Target, a DUF2383 domain-containing protein from unclassified Thermoplasmatales: MTTLDNSIVFKHVLDALIDISSRKTTLGHAVSTMNHIIKQLEDKYDFLKHVEVNDTRFIEQDESVSVMRDLNNIKSNRLGDALYDIIRTMNIALGKDAGYFFIKELKNNLQDNYITSFEDMGLDLGLMQLEHEIKELTKKIQK

Starting nanobody, numbered sequentially along the chain: QVQLQESGGGLVQPGGSLRLSCAASGTGRFLVYMGWYRQAPGKERELVASIVLSFFTNYAESVEGRFTISRDNVKNTLYLQMNSLKPEDTAMYYCRDEETDSWGQGTQVTVSS

Predicted complex (target, then binder):
Amino acid sequence: MTTLDNSIVFKHVLDALIDISSRKTTLGHAVSTMNHIIKQLEDKYDFLKHVEVNDTRFIEQDESVSVMRDLNNIKSNRLGDALYDIIRTMNIALGKDAGYFFIKELKNNLQDNYITSFEDMGLDLGLMQLEHEIKELTKKIQK
Amino acid sequence: QVQLQESGGGLVQPGGSLRLSCAASGTGRFLVYMGWYRQAPGKERELVASIVLSFFTNYAESVEGRFTISRDNVKNTLYLQMNSLKPEDTAMYYCRDEETDSWGQGTQVTVSS
């Protein structure tokens, strides 16, 4: 069983979120949205100050997301809580149509590479997608 | 279980202003998607404004340009700044957590000469 550093897992999840969002919008919009989310969540999750999101079109960098190894010192369940809030906020920001299968697309993008890390974080992408679908069905019934 | 408490309603003359507040409690999760609704006597409850975090906003046409939704993410407090109030803005105003469909008890706004 391969154990990955939490900072690597965190970075890869954010990379996947930007990738999926950029295909539904633009790279600039995806990066801007993620940056706003990270900055506003810093008030609750101080460790997010160690995460940077940059638009690589205007900076000579290979990657949009940089994560310091200091995140490896944060408890897995707190990292999971932050990822949960980031994922659902990106999903909400995409709107009803573009966001309907966003979490499923994220899960498919990441495949089974992080199952143990996600269990430790208390993060269940399949359940998150199911909960979203149930909420949307409930809204249609209540019309 | 989210608990929502509105405040700031009252009686105001046409053209006046009020600022509504909604304090959220009873949850450890960050509330990211919230809204203000209103219900006038004999009418259905309608969306007034909604917000994602502190910047993705949406407004009903009838209030756009006059009302401003905002929030304090640290305090989990939602605000509605209502300017240039008209008699047709008279209603019970409700705060809602859009993700859990939780409602506050409401605060009355009355605009009369």
């Amino acid at each position: 069983m391969t154990t990955l550093d939490n900072s690597i897992v965190f970075k890869h999840v954010l990379d996947a979120l930007i990738d999926i969002s950029s295909r539904k919008t633009t790279l600039g919009h995806a990066v801007s949205t993620m940056n706003h989310i990270i900055k506003q969540l810093e008030d609750k999750y101080d460790f997010l100050k160690h995460v940077e999101v940059n638009d690589t079109r205007f900076i000579e960098q290979d990657e949009s997301v940089s994560v310091m190894r200091d995140l490896n010192n944060i408890k897995s369940n707190r990292l999971g809580d932050a990822l949960y809030d980031i994922i659902r906020t990106m999903n909400i920001a995409l709107g009803k149509d573009a966001g309907y299968f966003f979490i499923k697309e994220l899960k498919n993008n990441l495949q089974d590479n992080y199952i143990t890390s996600f269990e430790d974080m208390g993060l269940d992408l399949g359940l998150m997608q199911l909960e979203h679908e149930i909420k949307e069905l409930t809204k249609k019934i209540q019309k | 279980q989210v608990q929502l408490q509105e405040s700031g309603g009252g009686l105001v003359q046409p053209g006046g202003s009020l600022r509504l507040s909604c304090a959220a409690s009873g949850t450890g999760r960050f509330l990211v998607y919230m809204g203000w609704y209103r219900q006038a006597p004999g009418k259905e409850r309608e969306l007034v404004a909604s917000i994602v975090l502190s910047f993705f906003t949406n407004y009903a046409e009838s209030v756009e340009g006059r009302f401003t939704i905002s929030r304090d993410n640290v305090k989990n407090t939602l605000y509605l700044q209502m300017n240039s109030l008209k008699p047709e803005d008279t209603a019970m105003y409700y705060c809602r957590d859009e993700e859990t469909d939780s409602w506050g008890q409401g605060t009355q706004v009355t605009v009369s000469s």

Every structure and effect on binding described here was computed rather than measured.

## Position 53

The first variant had phenylalanine in place of Leu53, a CDR2 residue nestled against the target's Ile37, Gln40 and Thr89. Versus the starting design, our initial template, it was predicted to bind more weakly. No reliable pose emerged, but the ring may have been too bulky for a site that suited leucine.

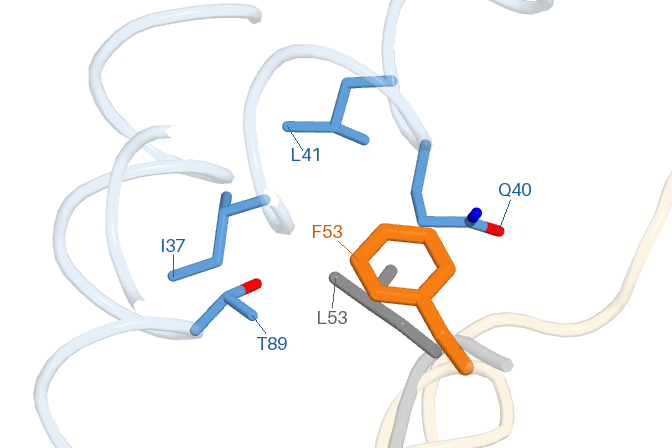
Phenylalanine (orange) in place of Leu53 (gray), with target Ile37, Gln40, Leu41 and Thr89 (blue). In every panel, a dashed line is a polar contact in that particular model; some don't hold up in repeat predictions, and the text doesn't count them.

## Position 30

Next came arginine in place of Phe30 in CDR1, which touched target Leu41 and Lys44 and hydrogen-bonded through its backbone to Arg88. The computed call was weakened binding. The complex could not be modelled with confidence; plausibly, another positive charge was unwelcome near Lys44 and Arg88.

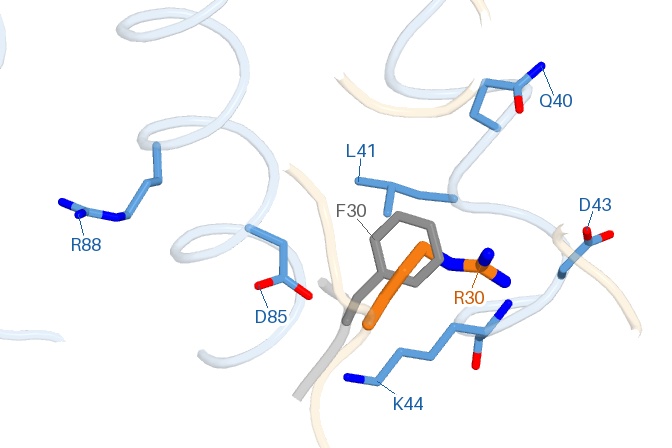
Arginine in place of Phe30, with target Leu41, Lys44, Asp85 and Arg88.

## Position 55

This variant put leucine in place of Phe55, whose CDR2 ring lay against target His36 and Gln40. Against the template, predicted binding was about unchanged. Leucine held His36 but not Gln40, while binder Phe30 picked up target Asp85, perhaps an even trade. The template kept phenylalanine.

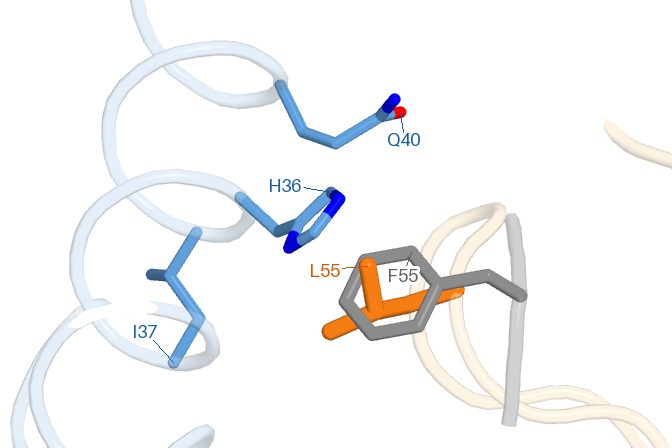
Leucine in place of Phe55, with target His36, Ile37 and Gln40.

## Positions 28 and 99

Aspartate in place of Gly28 in CDR1 came with glycine in place of Glu99 in CDR3. Gly28 had grazed target Lys44, while Glu99 formed a salt bridge with target Arg88 and leaned on Ile92. Together they pushed predicted binding downward. With no trustworthy pose, removal of the salt bridge was the natural suspect, though neither change was tested alone.

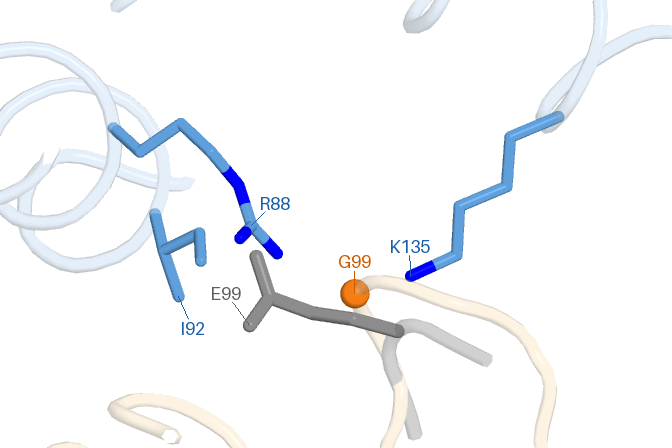
Glycine in place of Glu99, with target Arg88, Ile92 and Lys135.

## Position 30 again

Leucine in place of Phe30 removed the ring that met target Leu41 and Lys44. Carrying it, the binder formed a stronger modelled interaction, and this variant became the template. Leu30 kept the backbone hydrogen bond to target Arg88 but neither packing contact, so the contacts did not explain the gain.

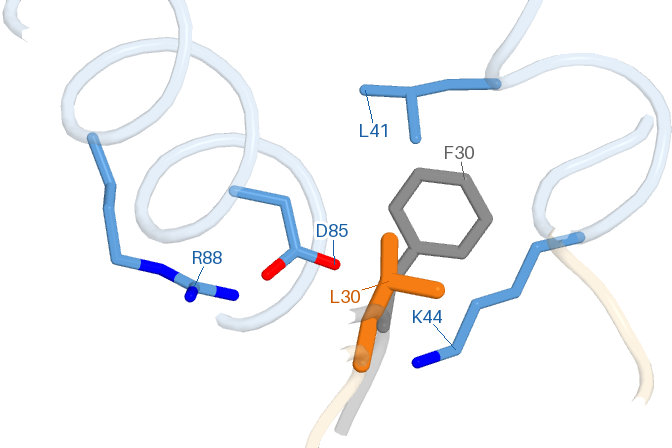
Leucine in place of Phe30, with target Leu41, Lys44, Asp85 and Arg88.

## Positions 56 and 101

Leucine in place of Phe56 in CDR2 was paired with tyrosine in place of Asp101 in CDR3. Phe56 had rested on target Thr33 and Ala93, whereas Asp101 scarcely reached Gln142. This variant was predicted to bind far more tightly, and both changes entered the template.

Tyr101 lay along target Lys135, Thr138, Lys139 and Gln142 and hydrogen-bonded to the Lys135 backbone. Leu56 retained only Ala93; binder Phe55 gained target Ile37, and binder Val32 left target Thr89. An aromatic ring can pack well on lysine's aliphatic stem, so the new patch offered a likely explanation, but Leu56 could have shared the credit.

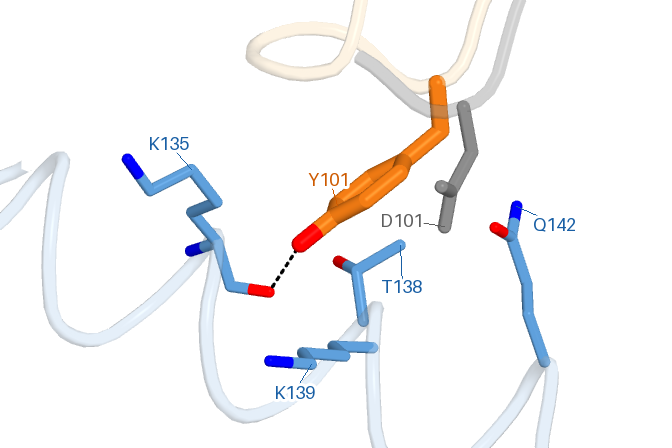
Tyrosine in place of Asp101, with target Lys135, Thr138, Lys139 and Gln142.

## Positions 33 and 52

Leucine in place of Tyr33 (CDR1) and isoleucine in place of Val52 (CDR2) altered two residues touching target Ile92. The prediction was weakened binding relative to the template. Both still met Ile92, and Ile52 added Ala93. Binder Val32 shifted from target Arg88 to Thr89 and Ile92, while binder Arg29 and Leu53 lost target Tyr84 and Ile37, respectively. The extra methyl at 52 may have nudged neighbouring Leu53 out of position.

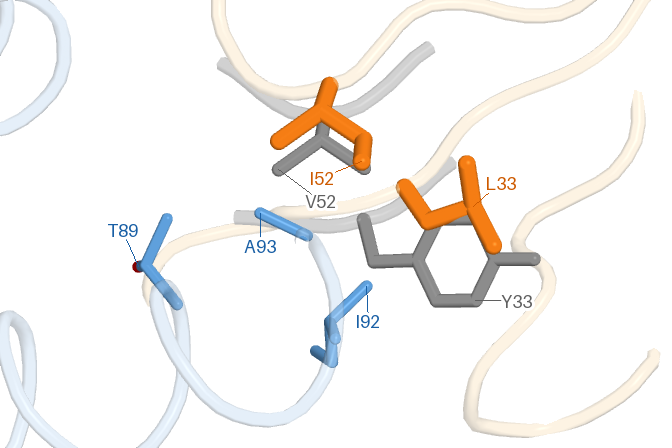
Isoleucine in place of Val52 and leucine in place of Tyr33, with target Thr89, Ile92 and Ala93.

## Positions 54 and 101

Asparagine in place of Ser54 in CDR2 accompanied arginine in place of Tyr101. The serine had made two hydrogen bonds to target Gln40, and the tyrosine spanned target Lys135 to Gln142. The pair left expected binding about the same, and neither was kept. Asn54 preserved only the backbone bond, and Arg101 touched only Lys139. A new bond from framework Asn73 to the Gln40 backbone may have compensated, or tyrosine's broad contact may have been dispensable.

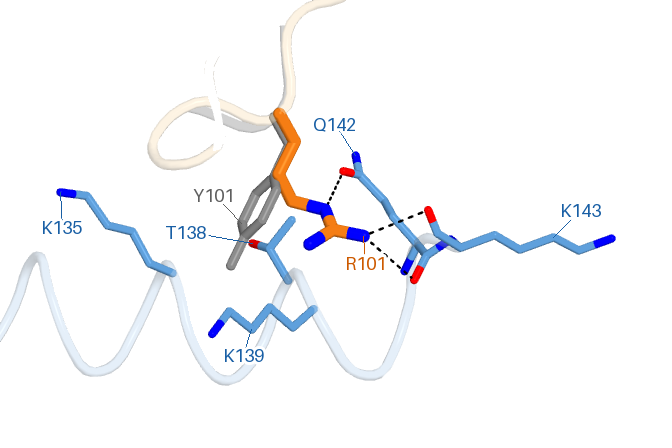
Arginine in place of Tyr101, with target Lys135, Thr138, Lys139 and Gln142.

## Positions 33 and 101

Leucine in place of Tyr33, on target Ile92, returned with methionine in place of Tyr101, on the target's Lys135 to Gln142 stretch. Predicted binding basically went nowhere, so the template stood. Leu33 kept Ile92, and Met101 covered Thr138 and Lys139, apparently an adequate substitute. Binder Val32 shifted as before, and binder Arg29 and Val52 lost target Tyr84 and Ile92, respectively. Tolerance of Leu33 here pointed to Ile52 as the earlier problem.

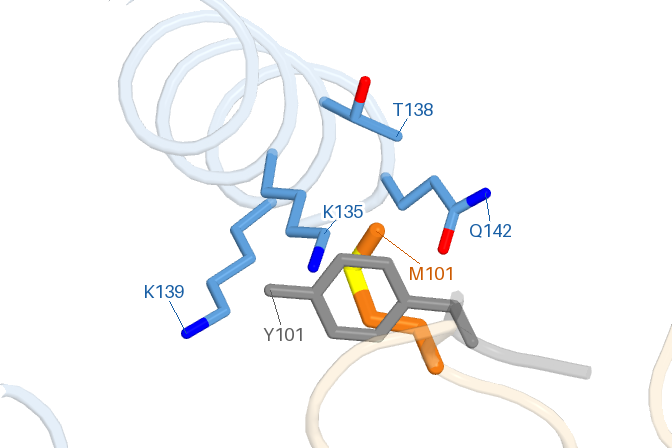
Methionine in place of Tyr101, with target Lys135, Thr138, Lys139 and Gln142.

## Position 29

Tyrosine went in place of Arg29, a CDR1 residue lying against target Tyr84 and the like-charged Arg88. The resulting interaction was computed to be weaker than the template's. Tyr29 found no lasting contact, suggesting that arginine's flexible reach was worth more than relief from charge repulsion.

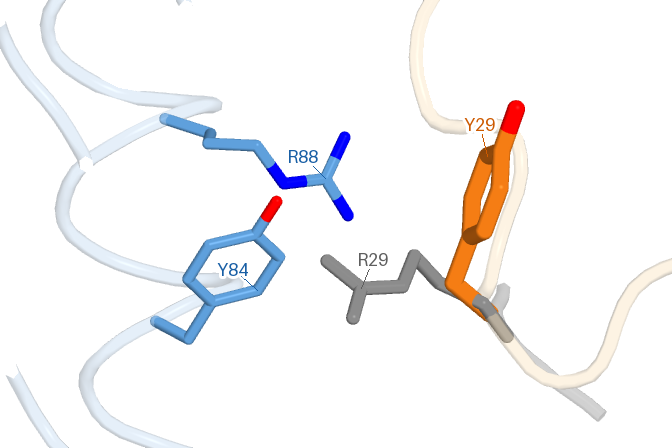
Tyrosine in place of Arg29, with target Tyr84 and Arg88.

## Positions 30 and 32

In CDR1, methionine in place of Leu30 joined threonine in place of Val32. Both old residues had engaged target Arg88, Leu30 by its backbone and Val32 by packing. This variant was predicted to bind far more weakly and gave no dependable pose. Burying threonine's hydroxyl may have been costly, or methionine may have fitted poorly.

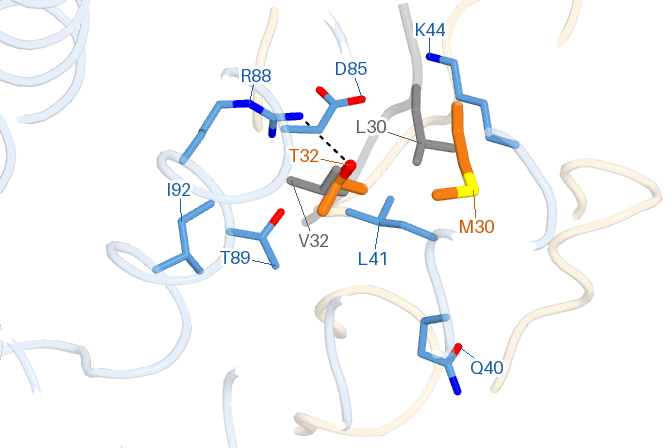
Methionine in place of Leu30 and threonine in place of Val32, with target Asp85, Arg88, Thr89 and Ile92.

## Positions 32 and 55

Here the changes were leucine in place of Val32, which touched target Arg88, and tyrosine in place of Phe55, which touched target His36 and Ile37. The computed call was greatly weakened binding. Leu32 moved to target Asp85, and Tyr55 traded Ile37 for Gln40. Binder Leu30 lost its bond to Arg88, while binder Arg29 and Val74 left target Tyr84 and Asp43. That pattern suggested the larger leucine had displaced CDR1, without clearing the tyrosine.

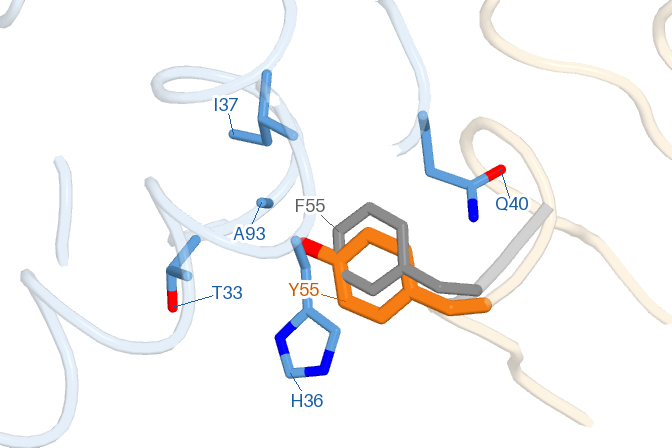
Tyrosine in place of Phe55, with target His36, Ile37 and Gln40.

## Positions 55 and 101

Histidine in place of Phe55 and threonine in place of Tyr101 replaced the rings on target His36 and Ile37 and along Lys135 to Gln142. They drove predicted binding sharply downward. His55 exchanged Ile37 for target Gln40, Thr101 managed only Lys139 packing and a hydrogen bond to Gln142, and binder Asn73 lost a bond to Gln40. Shedding nonpolar surface at both patches was the probable cost.

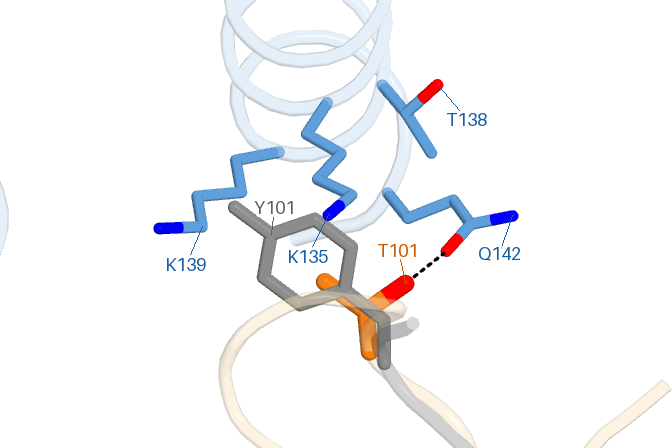
Threonine in place of Tyr101, with target Lys135, Thr138, Lys139 and Gln142.

## Positions 33 and 96

Isoleucine in place of Tyr33, beside target Ile92, came with leucine in place of Arg96, a CDR3 residue hydrogen-bonded to target Gln142. The modelled interaction roughly matched that of the template, which was retained. Ile33 held Ile92, but Leu96 made no persistent contact. Binder Val32 gained target Thr89 and Ile92, and binder Arg29 lost target Tyr84. Neither the ring at 33 nor Arg96's bond seemed essential.

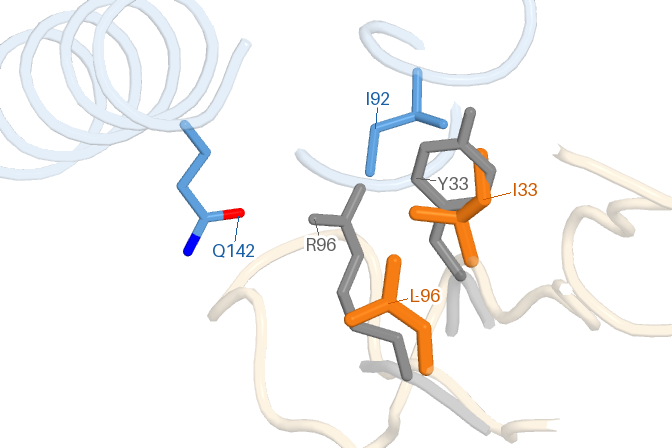
Isoleucine in place of Tyr33 and leucine in place of Arg96, with target Ile92 and Gln142.

## Positions 54 and 55

Glycine in place of Ser54, twice bonded to target Gln40, was combined with tryptophan in place of Phe55, seated on target His36 and Ile37. The variant was predicted to bind more tightly and became the template. Trp55 spread across target Thr33, His36, Ile37, Gln40 and Ala93. Gly54 kept the backbone bond, and binder Asn73 gained one to the Gln40 backbone. The broad indole probably filled this surface better, perhaps helped by glycine's flexibility, though their contributions were not separated.

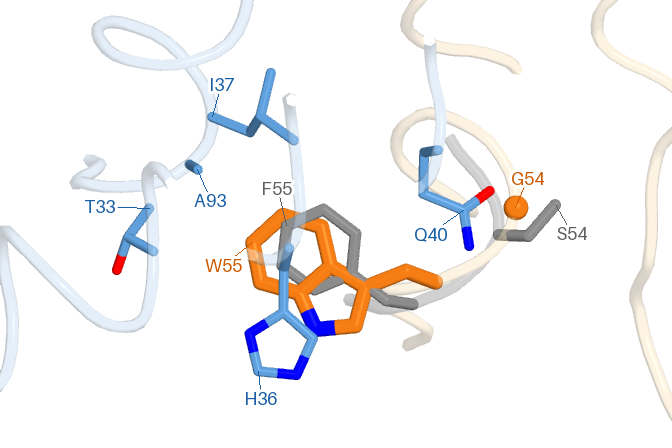
Tryptophan in place of Phe55 and glycine in place of Ser54, with target Thr33, His36, Ile37, Gln40 and Ala93.

## What the target favored

The best design carried Leu30, Gly54, Trp55, Leu56 and Tyr101, had a confidently modelled interface, and was predicted to bind far better than the start.

Its sequence: QVQLQESGGGLVQPGGSLRLSCAASGTGRLLVYMGWYRQAPGKERELVASIVLGWLTNYAESVEGRFTISRDNVKNTLYLQMNSLKPEDTAMYYCRDEETYSWGQGTQVTVSS

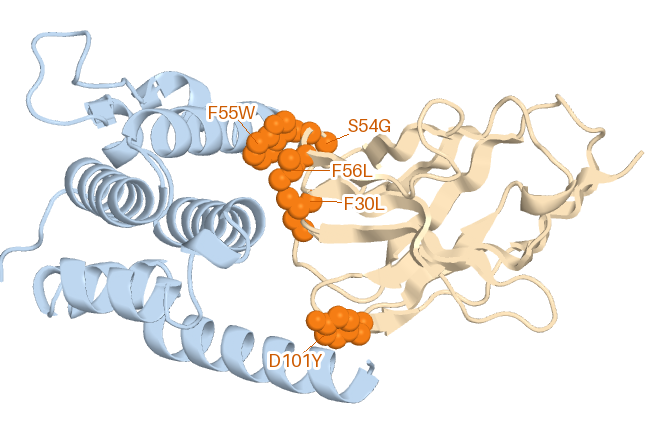
The final complex, with the target pale blue, the binder pale orange and the changed side chains as orange spheres.

The predictions favored a largely nonpolar CDR2 against the target's helices: valine at 52 on target Ile92, leucine at 53 among Ile37, Gln40, Leu41 and Thr89, and tryptophan at 55, alongside Gly54, reaching from His36 to Ala93. In CDR1 they favored arginine at 29, leucine at 30 and compact valine at 32, while 33 accepted aromatic or aliphatic side chains. Backbone bonds from binder 30 and 54 to target Arg88 and Gln40, plus binder Glu99's salt bridge to Arg88, supplied the polar anchors. At binder 101, a large side chain reaching target Lys139 was preferred, with tyrosine, arginine and methionine all appearing serviceable.

The predictions argued against phenylalanine at binder 53, arginine at 30 and tyrosine at 29. Less certainly, since these changes came in pairs, they disfavored removing Glu99, enlarging 32 or 52, threonine at 32 or 101, and the more polar rings of tyrosine or histidine at 55.